Scientist: How does a nanobody grip a site where greasy helical side chains lie among charges of both signs? The target is PaREP2b from Thermoproteaceae.

Target sequence: MRPPVKAVWTSRRKTPDGYYVVVLGLYAKEALGVEAKPAGRFYIYKTKSWQEVLRLINKARELGLDVRT

Starting nanobody: QVQLQESGGGLVQPGGSLRLSCSASGSISNIFLMGWYRQALGKQRELVANITKSGLSKYIDSVKGRFTISRDNAKNMVYLQMNSLKPEDTAVYFCNANVKRGKRPGDTADYWGQGTQVTVSS

Backbone model:
Amino acid sequence: MRPPVKAVWTSRRKTPDGYYVVVLGLYAKEALGVEAKPAGRFYIYKTKSWQEVLRLINKARELGLDVRT
Amino acid sequence: QVQLQESGGGLVQPGGSLRLSCSASGSISNIFLMGWYRQALGKQRELVANITKSGLSKYIDSVKGRFTISRDNAKNMVYLQMNSLKPEDTAVYFCNANVKRGKRPGDTADYWGQGTQVTVSS
Repeated sequence: MRPPVKAVWTSRRKTPDGYYVVVLGLYAKEALGVEAKPAGRFYIYKTKSWQEVLRLINKARELGLDVRT
Repeated sequence: QVQLQESGGGLVQPGGSLRLSCSASGSISNIFLMGWYRQALGKQRELVANITKSGLSKYIDSVKGRFTISRDNAKNMVYLQMNSLKPEDTAVYFCNANVKRGKRPGDTADYWGQGTQVTVSS
């Protein structure tokens, strides 16, 4: 499975240690200005704050990125 | 704390070309995305093209193949080469920079230039 370069993929589900995960394609990572860890051919950002996820989602939609929740 | 200054607008005939330039000054180290937007009379401002620090670009469909965005990181310049211009491209063109305000993702600010008029008319 390979997200598109414009992907901003997330869900309301947390990891067992309490993080929301945002999966980012290369263009999305750069266009949002996010420091994210590479994971194969995509990038992972983790946060305990849903408000940070919402800010990313809102900005991603303004930029025309491929948002999936 | 980012200042953007556009230049290169003007009047051209259909099929003509223009090259827009945008210089960035001030607190430019936090700029992660630059781009061009345009606003035609009576319309909302729309994205034309964006370019990331590493040179990845995105265009709206109506300009693909005709416009090229490029970036000179050493000079803090962004350019928009506009070829095969059509009357529909007539608008004020604005340079935009997205700047990080802190380390939190999505905590960003936009900066805008004053705009440069492009008029395509016979």

Colleague: It has to suit both shape and charge. Every structure and effect here comes from a prediction model, with no binding measured. Numbering is sequential along each chain, not by an antibody scheme, and the parent is the best design so far.

Scientist: In CDR3, N98 hydrogen-bonds to target K59, and G106 grazes target R55 and L56. What does N98Y+G106Q do?

Colleague: The prediction is level, so the parent stays. Y98 rests against target K59 and Q106 against target R55, perhaps trading a hydrogen bond for packing of similar worth.

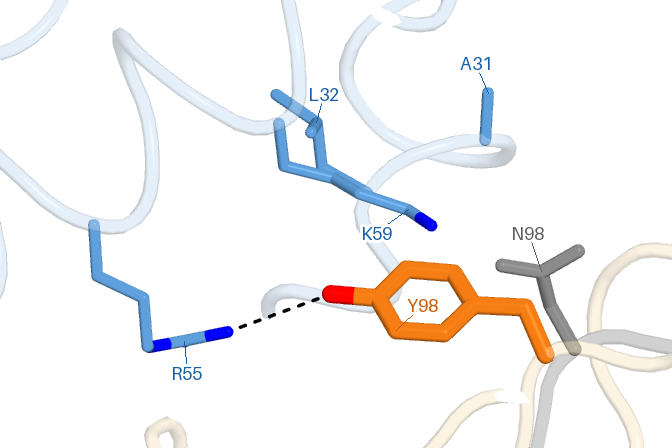
N98Y near target A31, L32, R55 and K59, with the old side chain gray, the new orange and target residues blue. In every panel, a dashed line is a polar contact in that particular model; the text goes by what most predictions agree on, which may be fewer bonds.

Scientist: L33 in CDR1 sits against target A31 and L63. What about L33F+N98W, which also replaces the partner of target K59?

Colleague: The calculation strongly disfavors it. No reliable binding arrangement emerges, possibly because the two rings together crowd the interface.

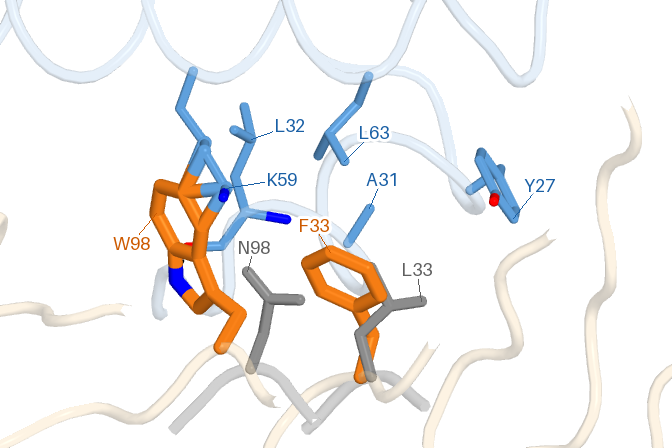
L33F+N98W with target Y27, A31, L32, K59 and L63.

Scientist: And K53D+P105I? K53 skims target E30, while P105 lies on target Y45 and L56.

Colleague: It is expected to make little difference and is dropped. D53 has no steady partner. I105 adds target V34 and E52 and a backbone hydrogen bond to target R55, but the extra contacts bring no net gain.

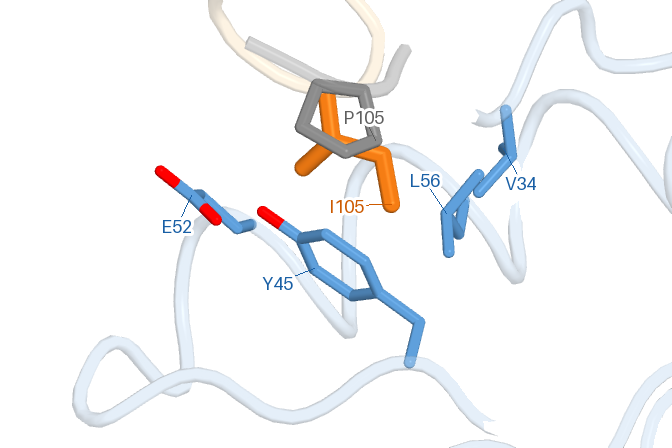
P105I with target V34, Y45, E52 and L56.

Scientist: F32 covers target A31, L32 and G33, and S54 hydrogen-bonds to target E30. How does F32Y+S54P fare?

Colleague: It roughly ties in the prediction, leaving the parent in place. Y32 keeps only target G33. P54 leans on target E30, which loses its bonds from binder positions 52 and 54. A new hydrogen bond from T108 to target K59 may compensate.

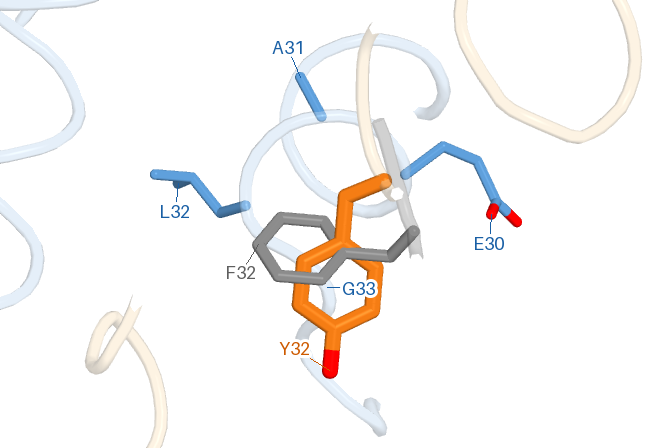
F32Y with target E30, A31, L32 and G33.

Scientist: T52 in CDR2 touches target Y27, E30 and A31 and, like S54, bonds to that glutamate. What of T52Q+S54K?

Colleague: That mutant comes out far behind in the prediction. It cannot be placed with confidence; the longer side chains may not fit where short hydroxyl groups did.

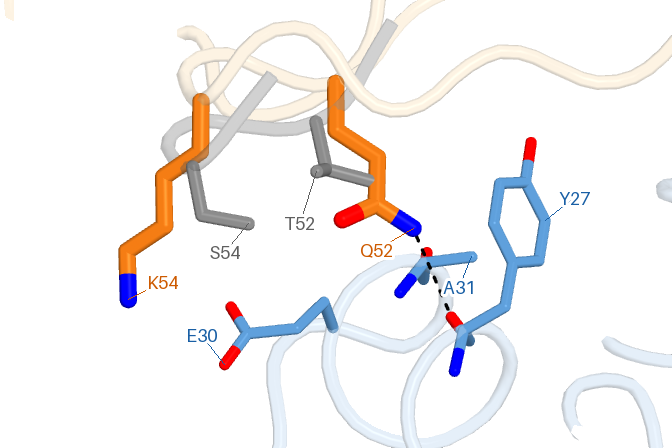
T52Q+S54K with target Y27, E30 and A31.

Scientist: L33S+S57G changes the leucine on target A31 and L63 and a serine brushing target Y27. What happens?

Colleague: It is expected to hurt badly. S33 hardly reaches target A31, while G57 still brushes target Y27, so lost hydrophobic packing is the likelier cause.

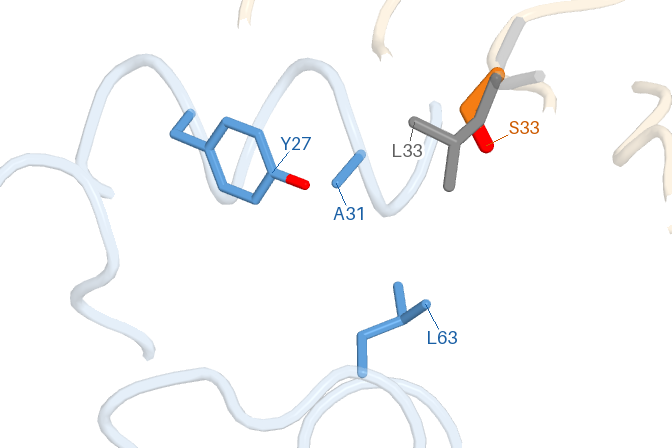
L33S with target Y27, A31 and L63.

Scientist: Binder L56 rests on target L26 and Y27, and F32 spans target A31 to G33. What about F32Y+L56F?

Colleague: The pair is heavily disfavored by the calculation. F56 adds target V5, but Y32 keeps only target G33, and N98 loses its bond to target K59. F32Y is tolerated alongside S54P, which casts suspicion on the larger F56 without isolating it.

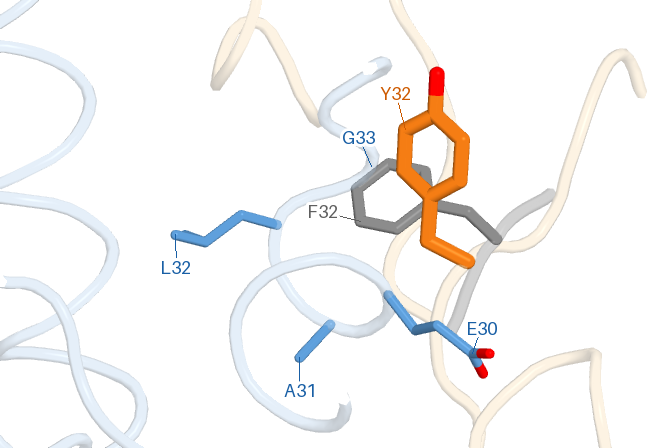
F32Y beside target E30, A31, L32 and G33.

Scientist: And L33Y+L56F, replacing the leucines that cover target A31, L63, L26 and Y27?

Colleague: The prediction puts it far behind. There is no dependable pose to inspect, though these positions may lack room for aromatic rings.

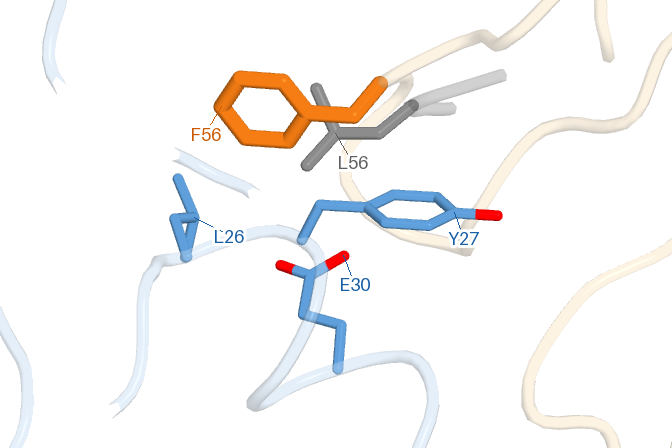
L56F with target L26, Y27 and E30.

Scientist: F32V+S54A shrinks the residue over target A31 to G33 and removes a hydroxyl bonded to target E30. The result?

Colleague: It comes out behind in the prediction. V32 holds only target G33, and A54 scarcely meets target E30. New CDR3 contacts apparently fail to repay those losses.

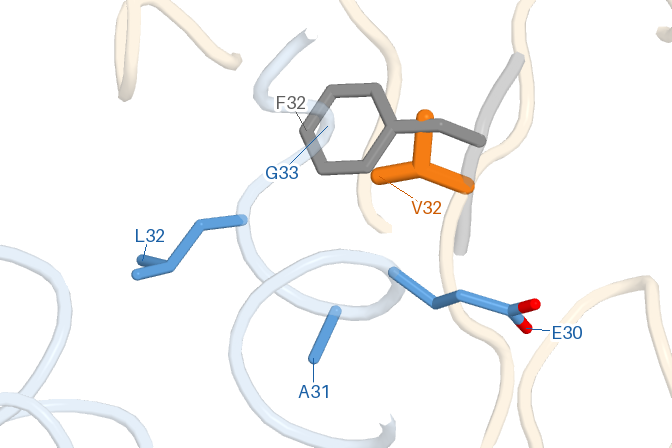
F32V with target E30, A31, L32 and G33.

Scientist: K53 and S57 only graze target E30 and Y27, respectively. What does K53R+S57T do?

Colleague: The calculation favors it, and it becomes the parent. Both new residues still only graze the target. Elsewhere, R104 gains a salt bridge to target E52, but the local contacts do not explain the improvement.

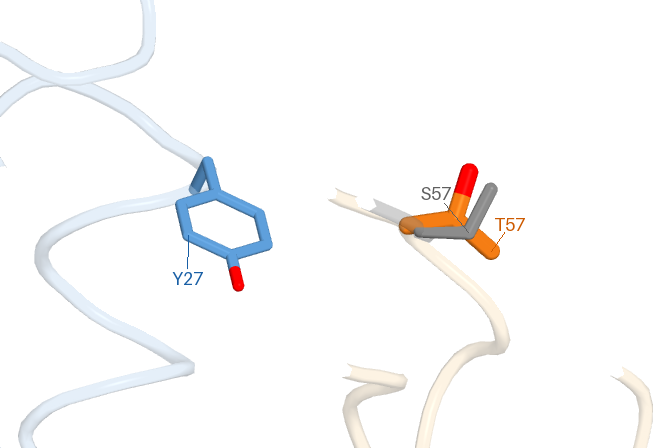
S57T with target Y27.

Scientist: K58 lies against target K6, Y27 and G64, and N98 bonds to target K59. How about K58E+N98E?

Colleague: This one falls far behind in the prediction. No trustworthy pose forms. One possibility is that E98 brings negative charge too near target E62.

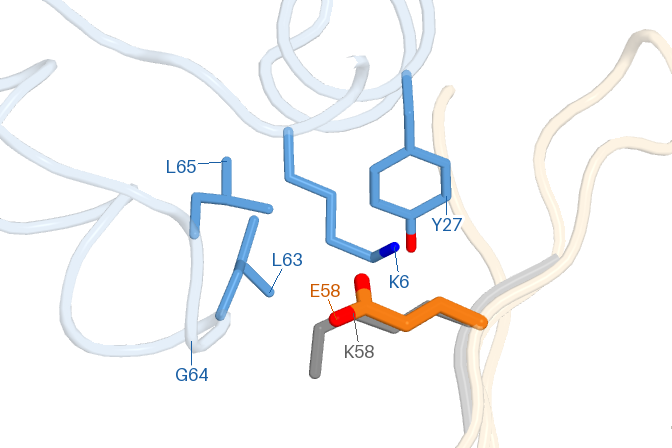
K58E, laid onto the earlier design's pose, with target K6, Y27, L63, G64 and L65.

Scientist: N50 barely reaches target Y27 and L63. What of N50Y+N98L, again replacing the asparagine bonded to target K59?

Colleague: It is expected to hurt. Y50 contacts target Y27, A31 and L63, bonding to the L63 backbone, and L98 meets target K59. However, T52 leaves target Y27 and R104 loses its salt bridge, so added bulk may displace existing contacts.

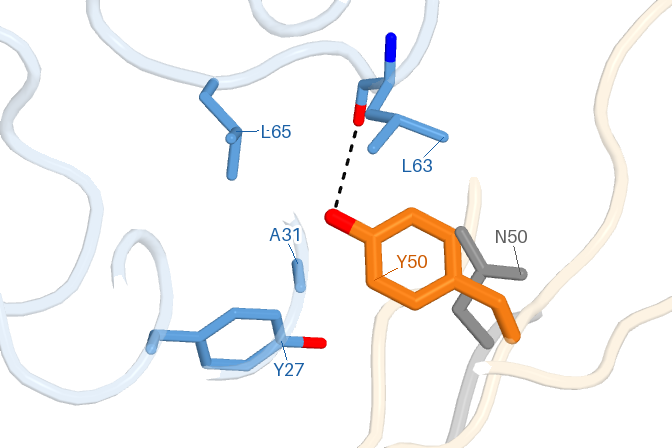
N50Y with target Y27, A31, L63 and L65.

Scientist: G106 skims target R55 and L56, while D110 pairs with target K59 but sits near target E62. And G106L+D110Q?

Colleague: It comes out ahead in the prediction and is carried forward. L106 packs against target R55 and L56, while Q110 hardly touches target K59. Added packing and relief of repulsion plausibly outweigh the salt bridges lost at binder positions 110 and 104, though neither substitution is tested alone.

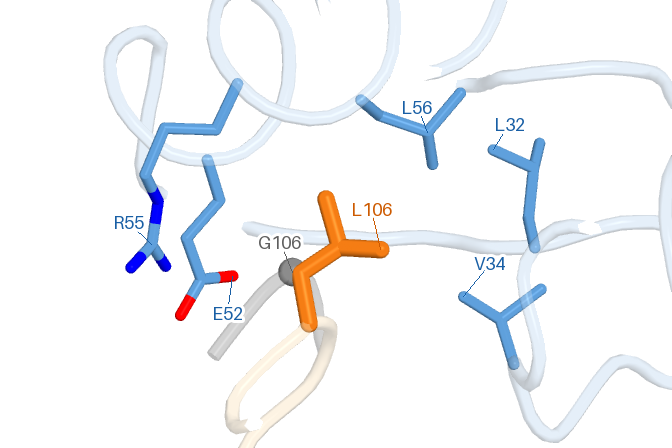
G106L with target L32, V34, E52, R55 and L56.

Scientist: F32Q+L33I alters the CDR1 pair covering target A31, L32, G33 and L63. How does it compare?

Colleague: It is expected to hurt greatly. Q32 makes only glancing contacts, I33 keeps just target A31, and K100 loses its bond to the target G33 backbone. Polar glutamine is probably a poor replacement for the flat ring.

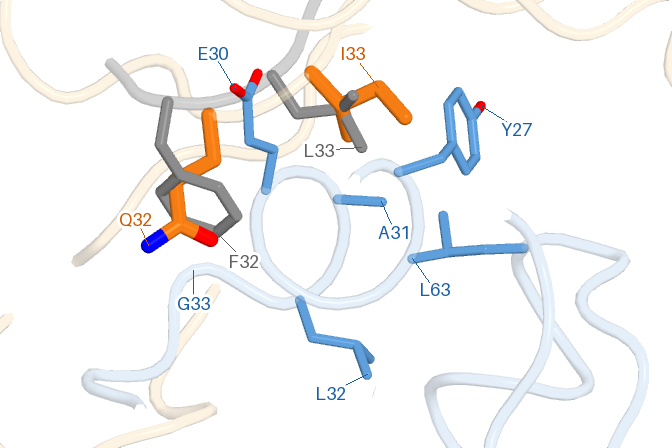
F32Q+L33I with target Y27, E30, A31, L32, G33 and L63.

Scientist: What about L33G+S54N, at the leucine on target A31 and L63 and the serine bonded to target E30?

Colleague: The calculation disfavors it sharply. G33 has no stable contact, and although N54 touches target E30, T52 loses its bond there. Both packing and polar anchoring seem to suffer.

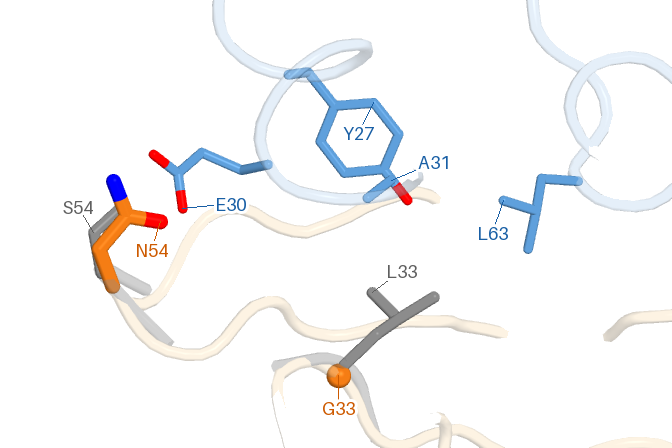
L33G+S54N with target Y27, E30, A31 and L63.

Scientist: K58 touches target K6 and Y27 and now bonds to the target G64 backbone; N98 still bonds to target K59. What does K58E+N98R give?

Colleague: A mutant favored by the calculation, which becomes the parent. E58 forms a salt bridge with target K6, and R98 forms one with target E62 while resting on target L63. The contrast with K58E+N98E suggests that the charge at 98 matters, although the parents differ too.

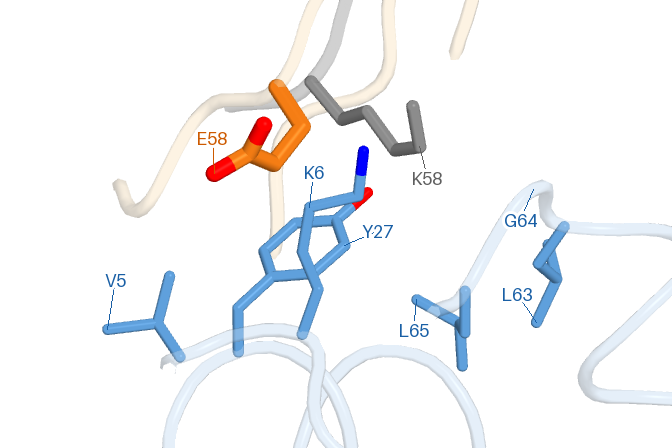
K58E with target V5, K6, Y27, L63, G64 and L65.

Scientist: L33 now contacts only target A31, with R98 on target E62 and L63. And L33R+R98I?

Colleague: The prediction places it behind. R33 hydrogen-bonds to target Y27 and the L63 backbone, and I98 touches that same leucine. Losing the bridge to target E62, plus F32's packing on target A31 and L32, probably costs more.

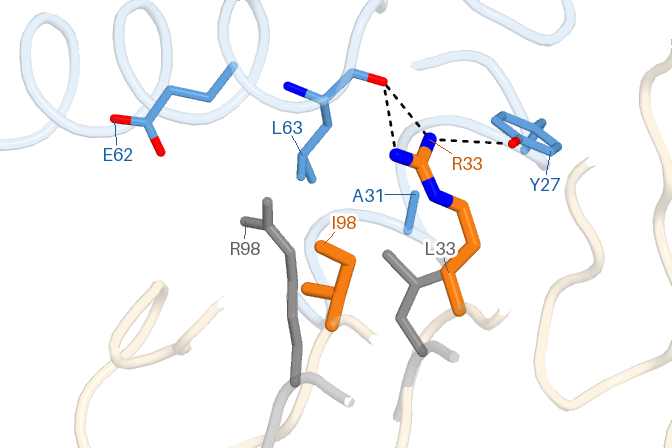
L33R+R98I with target Y27, A31, E62 and L63.

Scientist: L33A+L56V shortens one leucine on target A31 and another on target L26, Y27 and E30. What follows?

Colleague: It is disfavored by the calculation. A33 has no lasting contact, and V56 keeps only target L26 and Y27. The E58 and R98 salt bridges also vanish, hinting that the leucines help seat the binder.

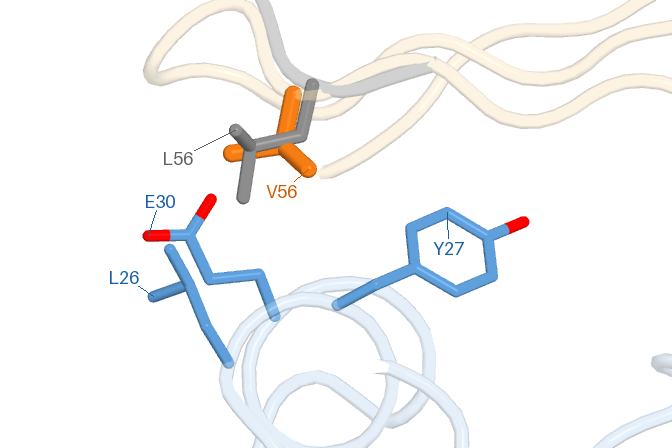
L56V with target L26, Y27 and E30.

Scientist: K100 bonds to the target G33 backbone and pairs with target E35. What about L56A+K100S, which also trims the leucine on target L26, Y27 and E30?

Colleague: That is expected to hurt. A56 merely brushes target Y27 and E30, and S100 has no steady partner. Both are presumably too short.

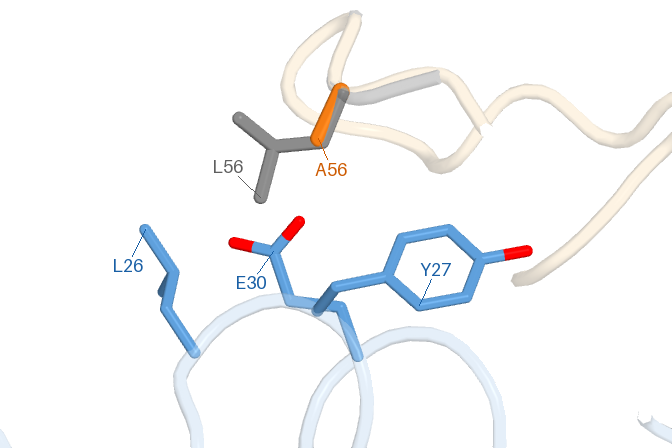
L56A with target L26, Y27 and E30.

Scientist: Which design is best overall?

Colleague: The one carrying K53R+S57T+K58E+N98R+G106L+D110Q. It comes out far ahead of the start in the prediction, with a confidently modelled interface.

Final sequence: QVQLQESGGGLVQPGGSLRLSCSASGSISNIFLMGWYRQALGKQRELVANITRSGLTEYIDSVKGRFTISRDNAKNMVYLQMNSLKPEDTAVYFCNARVKRGKRPLDTAQYWGQGTQVTVSS

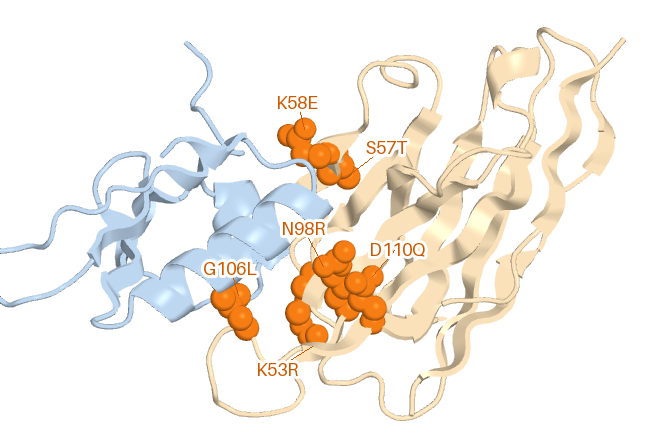
The final complex, with the target pale blue, the binder pale orange and side chains that differ from the start as orange spheres.

Scientist: So what does this target want from a binder?

Colleague: The predictions favor fitted hydrophobic side chains: F32 over target A31 to G33, L33 on target A31, binder L56 on target L26 and Y27, and L106 against target V34, R55, L56 and K59. Around them, they favor short hydroxyl residues at 52 and 54 for target E30, though 54 shows some tolerance, and complementary charges: E58 for target K6, R98 for target E62 and K100 for target E35.

Every mutant replacing binder L33 or L56 falls behind, whether larger or smaller. The predictions also argue against losing the ring at 32, lengthening 52 and 54 together, or placing acids at both 58 and 98. Because the substitutions come in pairs, each single-position preference remains an inference.